Interviewer: The target is Ribonuclease 3, with this sequence: MDTQQMLEFENKIKYTFSDKEILFLAFMHSSFANEQKKGKHENNERLEFLGDAVLDMVVSEYMYRMYPQMPEGELTKLRASVVCEGSLAKLARQLEFGKYLFLGKGEETTGGRNRDSILADTFEAVIGAICIDGGMESVTKYILSFMEKEIQQTKDSFKMKDYKTHLQEVIQKTSRYPVKYVIVSETGPDHSKSFVAEVHHINKVLGKGAGKSKKEAEQAAAQNALKKMEE

The starting minibinder is: NPPKIKVELEYKILSKELGIDEDGPYVSVSTIAKVKVYEDGKLIKEKEGLVIFFASPSENDSDYVKYILLFYDVKQNPDYEYKIKRL

Predicted starting complex, target first:
């Protein structure tokens, strides 16, 4: 990475390093450091160590605040999905991290510049570098500038289905009349209600479903109707 | 003396699918279930079919039974005898 490449990268990530040497270190893979006979710790591994913890904390706080209804188990699952090697390597490729890597010749010839593990580790190392150089406020802005999209895309990749919309689309192929939803039962204490919904079309019950809210019971009813149509 | 009610439920979980909506995460549970209700030993209700419900991720199998019984309009009553079998 030369001076023009550093300026290009800083402009891309919208952060300007006070200490350019720490940015250089963040891109230094151990294979390069070993070939150049650098000191024992003159590679990006310690920055990666720090960046891993910072990334987890920033993402965890963001998810806690943004999704107050999401239980801990699902928060943990979503966080694991967005901070995994594959996800970080994808983000590193979007920012063209491979372009700036310092690799040893062996690592280079075996495709290390595009290897998921190296790209993900480098992504974390850059986070560590920004944390050291600019503090938590700077690194939080950096992380969130791209993680908001990644978190949302990963959340959407959970099997989120809109059965009500799908059922209406299927029905519209053969009928001009919409489906209608009716809550036929409600039981339980105010803080733990259960509901049963039916979906009707021209006075026929197409499906029935239950759920912890009226909306979810309606989705279950639509799913039930769609499943019956597949038979 | 009120009648003795016995509820027999057999069900098999066909799938559990995690989702997220505006109210947070949920689990869509699809089952094939069969319920029989007896009054003083006489069969008064028998239903079988696909039962789908959206549960909380924190809910477990015992909570699923309440959705299946509710789906079939079977009241839950502490005086009833229940025989529950997951296949």
């Amino acid at each position: 990475m030369d001076t023009q490449q550093m300026l290009e990268f800083e402009n891309k990530i919208k952060y300007t390093f006070s200490d350019k040497e720490i940015l250089f270190l963040a891109f230094m893979h151990s294979s390069f450091a070993n070939e150049q006979k650098k000191g024992k710790h003159e590679n990006n591994e310690r920055l990666e160590f720090l960046g891993d913890a910072v990334l987890d904390m920033v993402v965890s706080e963001y998810m806690y605040r943004m999704y107050p209804q999401m239980p801990e188990g699902e928060l943990t699952k979503l966080r694991a999905s967005v901070v995994c090697e594959g996800s970080l390597a994808k983000l590193a490729r979007q920012l063209e991290f491979g372009k700036y890597l310092f690799l040893g010749k062996g690592e280079e010839t075996t495709g290390g510049r595009n290897r998921d593990s190296i790209l993900a580790d480098t992504f974390e190392a850059v986070i560590g570098a920004i944390c050291i150089d600019g503090g938590m406020e700077s690194v939080t802005k950096y992380i969130l500038s791209f993680m908001e999209k990644e978190i949302q895309q990963t959340k959407d990749s959970f099997k989120m289905k809109d059965y009500k919309t799908h059922l209406q689309e299927v029905i519209q192929k053969t009928s001009r009349y919409p489906v209608k939803y009716v809550i036929v039962s409600e039981t339980g204490p105010d803080h733990s209600k259960s509901f049963v919904a039916e979906v009707h079309h021209i006075n026929k019950v197409l499906g029935k479903g239950a759920g912890k809210s009226k909306k979810e019971a309606e989705q279950a009813a639509a799913q039930n109707a769609l499943k019956k149509m597949e038979e | 003396n009120p009648p003795k009610i016995k509820v027999e439920l057999e069900y098999k979980i066909l799938s559990k699918e995690l989702g997220i909506d505006e109210d947070g995460p949920y689990v869509s549970v699809s089952t094939i279930a069969k319920v029989k209700v007896y009054e003083d030993g006489k069969l008064i209700k028998e239903k079988e079919g696909l039962v789908i419900f959206f549960a909380s991720p924190s809910e477990n199998d015992s909570d699923y039974v309440k959705y299946i019984l509710l789906f079939y309009d079977v009241k839950q009553n502490p005086d009833y005898e229940y025989k529950i079998k997951r296949l």

Designer: Every structure and every effect on binding here comes from computation, with no experiment behind it.

Interviewer: The first trial mutates the binder with E17I/E22I. E17 forms a salt bridge with the target's K161 and a hydrogen bond to its Y163, while E22 pairs with its K215. I only have budget for variants predicted to improve binding. Does this qualify?

Designer: It doesn't; predicted binding goes down, and the variant has no reliable placement. Isoleucine cannot form salt bridges, so losing both lysine pairings is a likely cause.

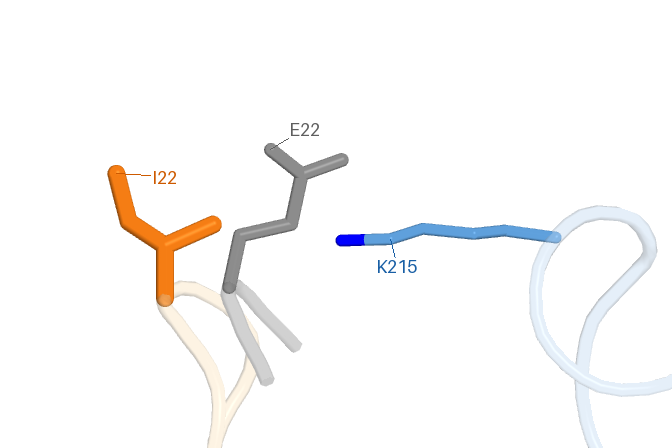
E22I beside the target's K215, with the old side chain gray, the new one orange and target residues blue. These views use one predicted model apiece and draw its polar contacts as dashes; some don't hold up in repeat predictions, and the text doesn't count them.

Interviewer: Next is Y26E/L50W. Y26 grazes the target's K161 and E216. L50 rests against its K227 and hydrogen-bonds through the backbone to its N224. What happens to the strength of the complex?

Designer: The prediction weakens, and the binder's position is uncertain. Glutamate might repel the target's E216, or tryptophan might be too bulky.

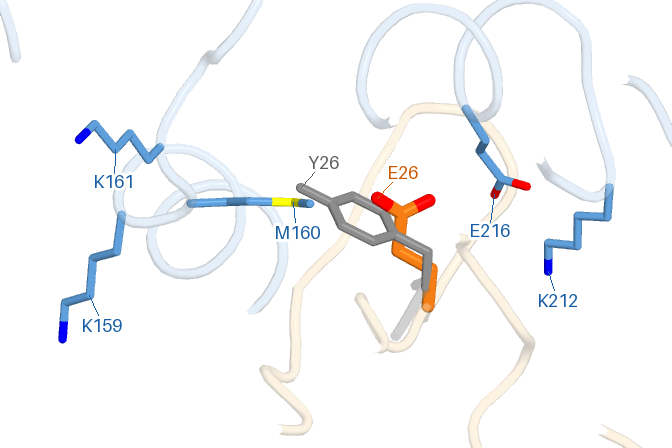
Y26E with the target's K159, M160, K161, K212 and E216.

Interviewer: F53 touches the target's A210. F71, on the binder's helix, lies against the target's K208 and G209, with a backbone hydrogen bond to K208. Is binding preserved in F53K/F71I?

Designer: No, predicted binding is greatly reduced, with no trustworthy pose. Charge at 53 or a smaller side chain at 71 could spoil the fit against this target strand.

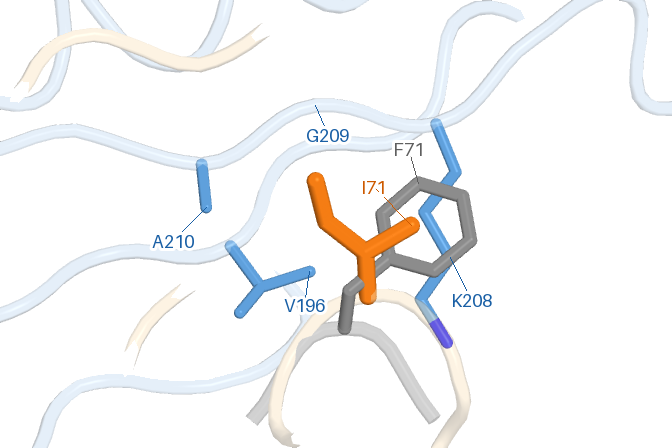
F71I with the target's V196, K208, G209 and A210.

Interviewer: S30 just brushes the target's Q223, and A55 has no steady contact. Does S30P/A55E earn a place in my budget?

Designer: It doesn't; predicted binding falls sharply, and no clear pose emerges. So little contact hardly explains that. Both positions lie in binder strands, and proline may distort the sheet.

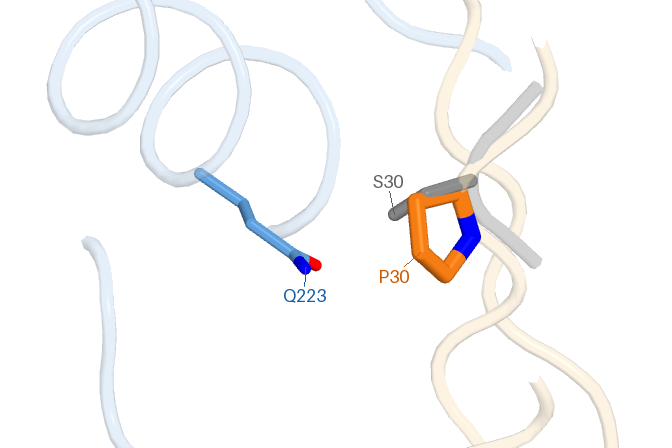
S30P near the target's Q223, with the variant laid onto the parent's pose.

Interviewer: Now I20E/I52P. I20 touches the target's K155 and F158. I52 bonds backbone to backbone with its A210 and nestles against its A220, Q223, N224 and K227. What does this do to the complex?

Designer: It weakens it greatly in the prediction, leaving the pose unresolved. Proline lacks the amide hydrogen used in strand pairing, which makes it a suspect, though position 20 also loses a hydrophobic side chain.

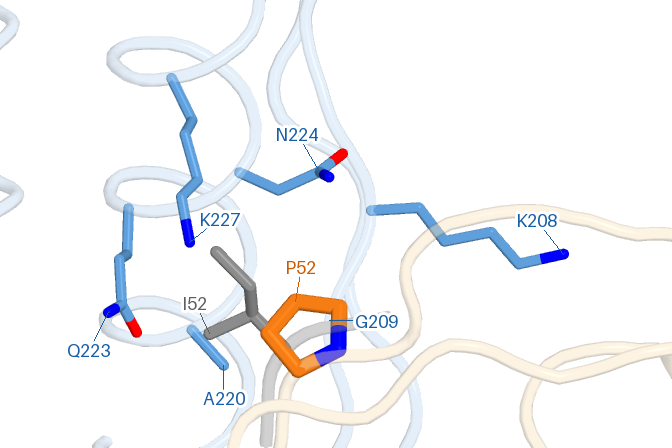
I52P with the target's K208, G209, A220, Q223, N224 and K227.

Interviewer: I52L/F53Y changes that same I52, along with F53, which touches the target's A210. Is binding preserved?

Designer: No, it's predicted to be reduced, and the placement is doubtful. Leucine branches differently and suits strands less well, while tyrosine adds a hydroxyl. Either could upset a close fit.

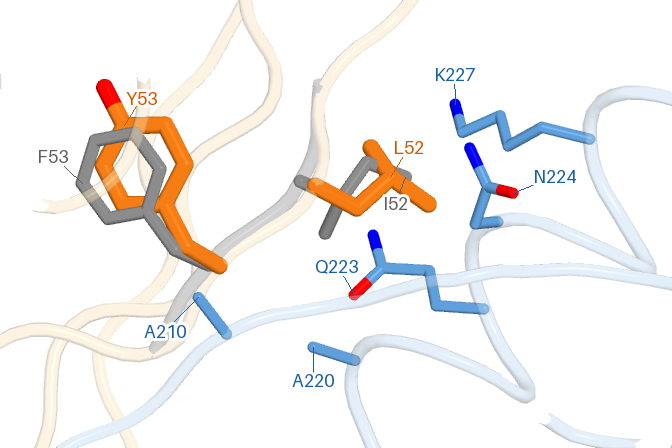
I52L/F53Y laid onto the parent's pose, with the target's A210, A220, Q223, N224 and K227.

Interviewer: S28 hydrogen-bonds to the target's Q223, which S30 only skims. Does S28W/S30N qualify as an improvement?

Designer: It doesn't; computed binding drops steeply, without a dependable pose. Tryptophan removes the serine hydroxyl and may crowd the target's helix, but the asparagine could contribute too.

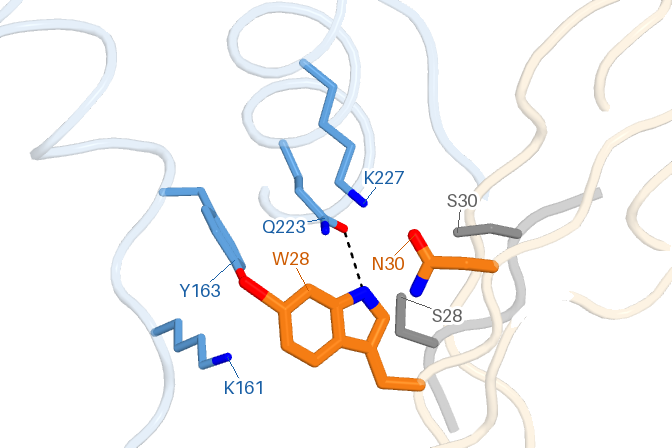
S28W/S30N with the target's K161, Y163, Q223 and K227.

Interviewer: F54 sits among the target's Y163, E216, Q219 and A220, and its backbone pairs with that of the target's A210. K66 lightly touches the target's S192 and S194. How does F54V/K66H affect strength?

Designer: It weakens the modelled complex, and the pose is uncertain. Valine may underfill the space the ring occupies, although the two mutations can't be separated.

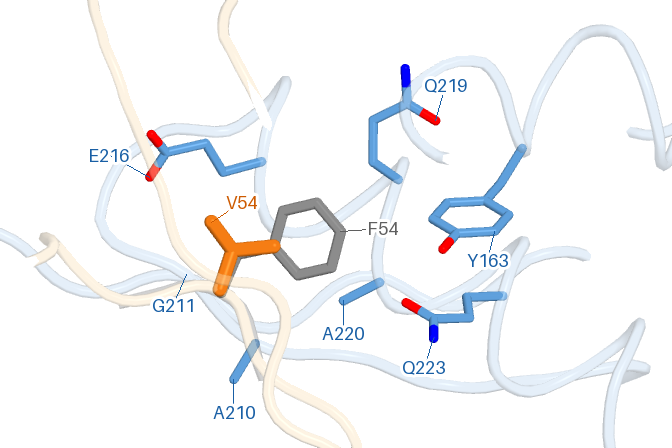
F54V with the target's Y163, A210, G211, E216, Q219, A220 and Q223.

Interviewer: I20Y/F54H replaces the ring in that pocket, along with I20, which touches the target's K155 and F158. Is binding preserved?

Designer: Preserved and greatly improved, in the prediction, so this becomes the parent. H54 keeps the old contacts and adds hydrogen bonds to the target's E216 and Q223, plus a backbone bond to its K212. Y20 now touches the target's S81. The binder's D23 gains a salt bridge to the target's K215, Y26 settles against the target's E216, and K66 hydrogen-bonds to the target's S192. A compact ring that can donate and accept hydrogen bonds plausibly suits this partly polar pocket, but Y20 may share the credit.

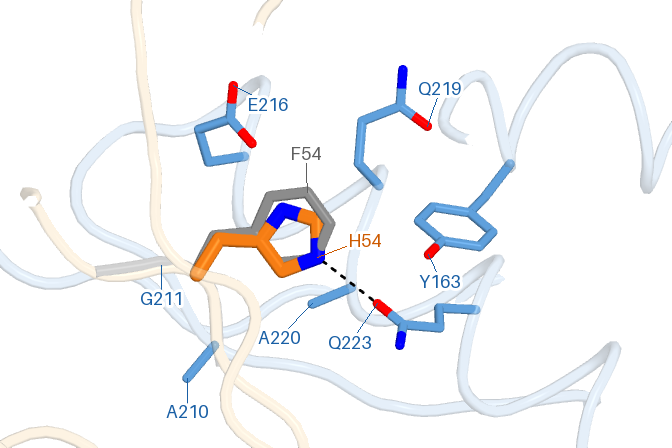
F54H, with the old binder laid onto the new pose, among the target's Y163, A210, G211, E216, Q219, A220 and Q223.

Interviewer: Next is H54Y/D79N. H54 makes those hydrogen bonds, and D79 has no stable contact. Is this one worth my budget?

Designer: It isn't; predicted binding goes down. Y54 keeps the backbone bond to the target's A210 but loses the bonds to its K212, E216 and Q223, and the contact with its Y163. N79 stays out of contact. The binder's D23, Y26 and K66 lose their recent gains, and D23 now lies near the like-charged target E216. Tyrosine may be too long to sit as histidine does.

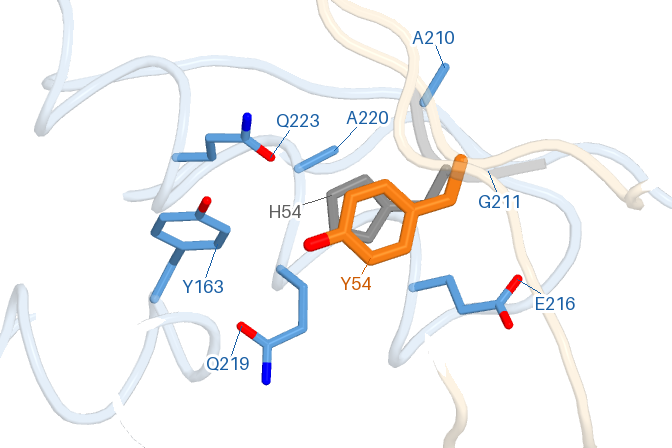
H54Y with the target's Y163, A210, G211, E216, Q219, A220 and Q223.

Interviewer: H54Y/S58D replaces the same hydrogen-bonding histidine, plus a loop serine with no steady contact. What is the effect on strength?

Designer: A large predicted weakening. Y54 retains a bond to the target's Q223, but those to its E216 and K212 go. The binder's K66 loses its hydrogen bond, and L70 loses some contact. D58 makes no lasting contact, so the extra severity has no clear explanation.

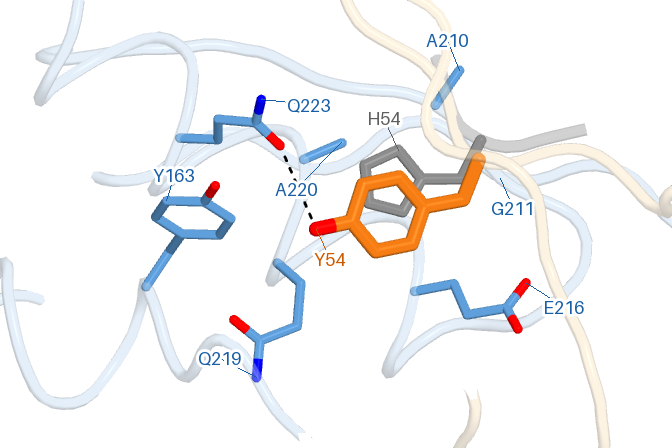
H54Y among the target's Y163, A210, G211, E216, Q219, A220 and Q223.

Interviewer: Y20 touches the target's S81, and L43 has no regular contact. Does binding survive Y20F/L43I?

Designer: Yes, predicted binding is essentially preserved, and the parent stays. F20 only grazes the target's K161, and I43 remains out of contact. That suggests neither the tyrosine hydroxyl nor the contact with the target's S81 is essential.

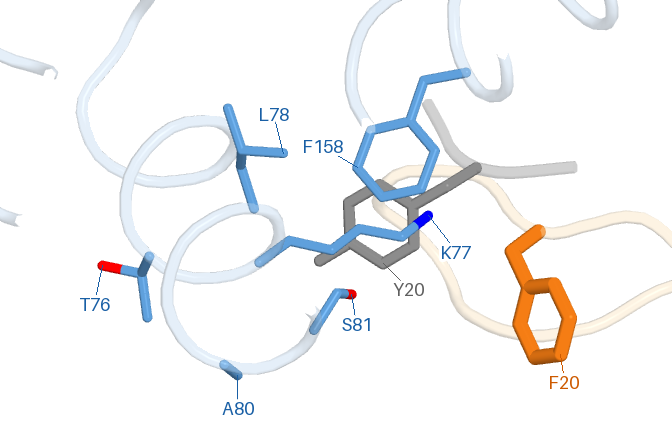
Y20F with the target's T76, K77, L78, A80, S81 and F158.

Interviewer: Y20E/S56G again changes the tyrosine by the target's S81, plus a serine that brushes the target's K212. Does it qualify?

Designer: It doesn't; computed binding goes down. E20 has no steady contact, while G56 still brushes the target's K212. Position 20 may prefer a ring to a negative charge, or glycine may loosen the loop.

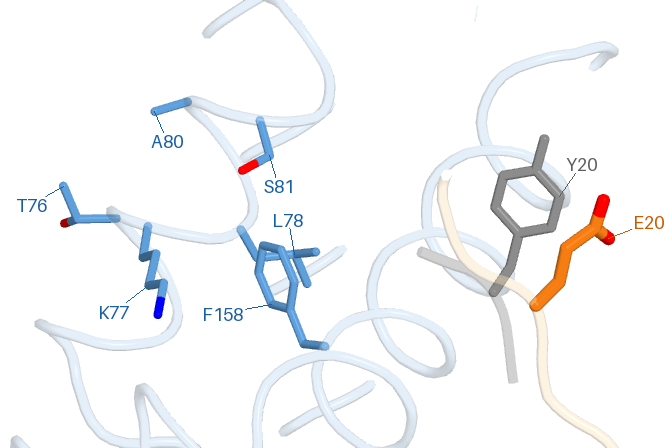
Y20E with the target's T76, K77, L78, A80, S81 and F158.

Interviewer: Y26 rests against the target's E216. L70 covers its S185, T187, S194, F195 and V196. What does Y26Q/L70F do to the complex?

Designer: It's predicted to weaken it. Q26 still touches the target's E216, and F70 even adds its E186. However, the binder's K66 loses its hydrogen bond, and Y67 loses contact with the target's S194 and A210. The larger ring may displace the binder's helix, though glutamine could also be responsible.

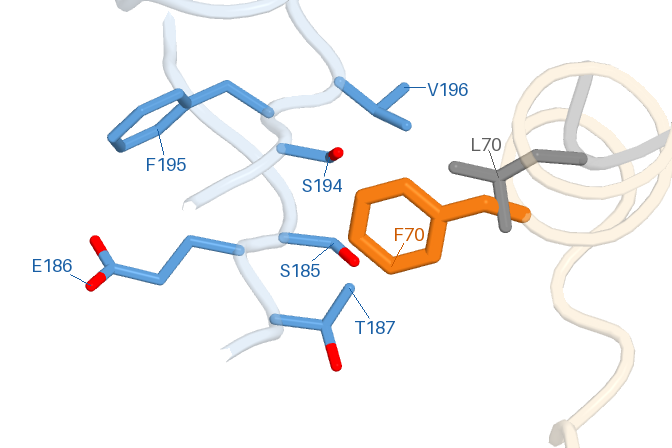
L70F with the target's S185, E186, T187, S194, F195 and V196.

Interviewer: S56 is just within reach of the target's K212, and F71 lies against its K208 and G209. Is binding preserved in S56Q/F71W?

Designer: No, it's reduced in the prediction. Q56 makes fuller contact with the target's K212, and W71 keeps the old contacts, including the backbone bond to the target's K208. The contacts don't account for the decline.

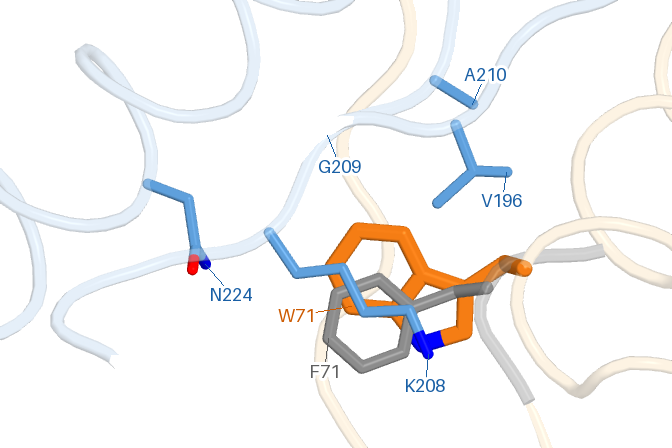
F71W with the target's V196, K208, G209, A210 and N224.

Interviewer: L18 skims the target's K161, and H54 hydrogen-bonds to its E216 and Q223. Does L18F/H54Y make the budget?

Designer: It doesn't; predicted binding goes down. The binder shifts, with F18 meeting the target's M70, P71 and E74. Y54 picks up the target's M160 but loses both side-chain hydrogen bonds, and the binder's D23 salt bridge and K66 hydrogen bond disappear. Tyrosine at 54 fares worse with each partner mutation, which points toward histidine mattering.

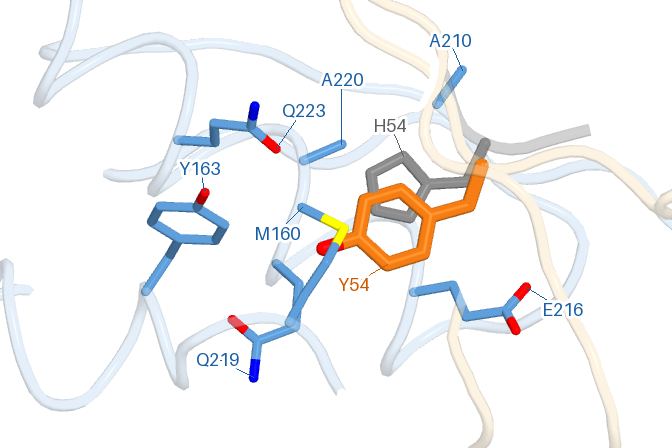
H54Y with the target's M160, Y163, A210, E216, Q219, A220 and Q223.

Interviewer: F53 touches the target's A210, while S62, on the binder's helix, has no steady contact. How does F53I/S62E change the strength?

Designer: It strengthens the predicted complex and becomes the parent. I53 only grazes the target's A210, and E62 stays out of contact. The gains are elsewhere: the binder's L70 reaches the target's E186, and F71 reaches the target's V196. Isoleucine favors strands and glutamate suits helices, so either might help the binder's helix settle against the target.

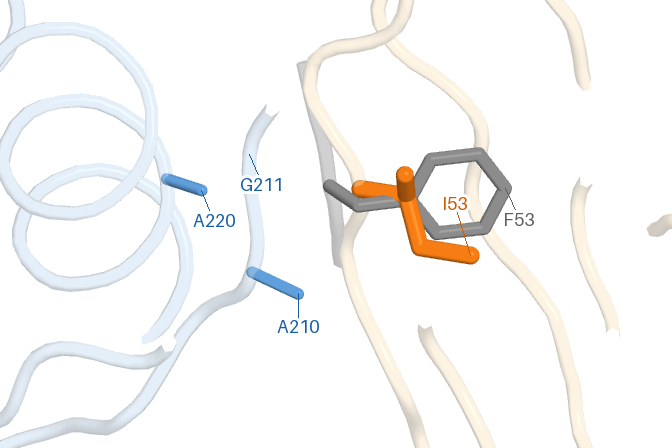
F53I with the target's A210, G211 and A220.

Interviewer: D23 forms a salt bridge with the target's K215, and K66 hydrogen-bonds to its S192. Is binding preserved in D23E/K66R?

Designer: Yes, essentially preserved in the prediction, so the parent stays. E23 trades the salt bridge for simple contact with the target's K215 and a hydrogen bond to its S213, while nearing its like-charged E216. R66 bonds to the target's S194 instead. These longer side chains seem to exchange one polar contact for another.

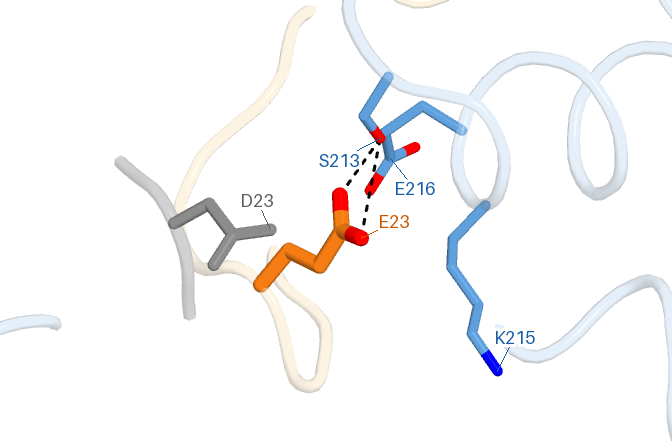
D23E with the target's S213, K215 and E216.

Interviewer: Which design comes out best overall?

Designer: The one carrying I20Y/F53I/F54H/S62E, which is predicted to bind far better than the start, with a confidently modelled interface.

Its sequence is: NPPKIKVELEYKILSKELGYDEDGPYVSVSTIAKVKVYEDGKLIKEKEGLVIIHASPSENDEDYVKYILLFYDVKQNPDYEYKIKRL

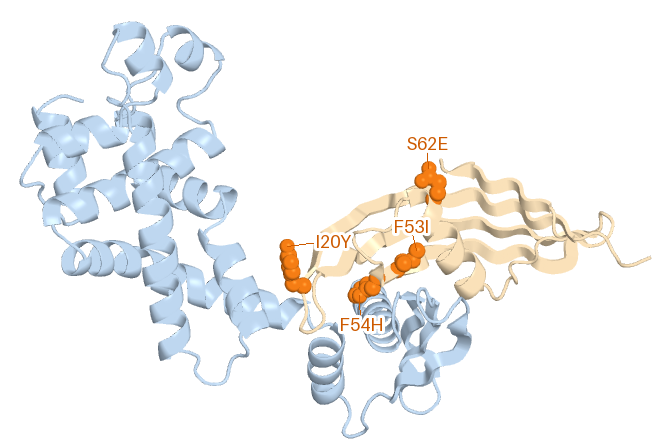
The final complex, with the target pale blue, the binder pale orange and side chains that differ from the start as orange spheres.

Interviewer: What does this target want from a binder?

Designer: The predictions favor a strand that pairs with the target's backbone at A210 through binder positions 52 and 54. They favor isoleucine at 52, against the target's A220, Q223 and N224, and histidine at 54, hydrogen-bonding to its E216 and Q223. On the binder's helix, Y67, L70 and F71 provide aromatic and hydrophobic cover for the target's strands around S194, V196 and G209.

Around that core, the best design has acidic binder residues at 22 and 23 facing the target's K215, a small serine at 28 for the target's Q223, and a basic hydrogen-bond donor at 66. Either tyrosine or phenylalanine serves at 20, and isoleucine suits 53.

The predictions argue against proline in the binder's contacting strands, valine or tyrosine at 54, larger rings at 28, 50, 70 and 71, and removing the acids at 17 and 22. Every mutation is tested with a partner, so each individual preference remains an inference.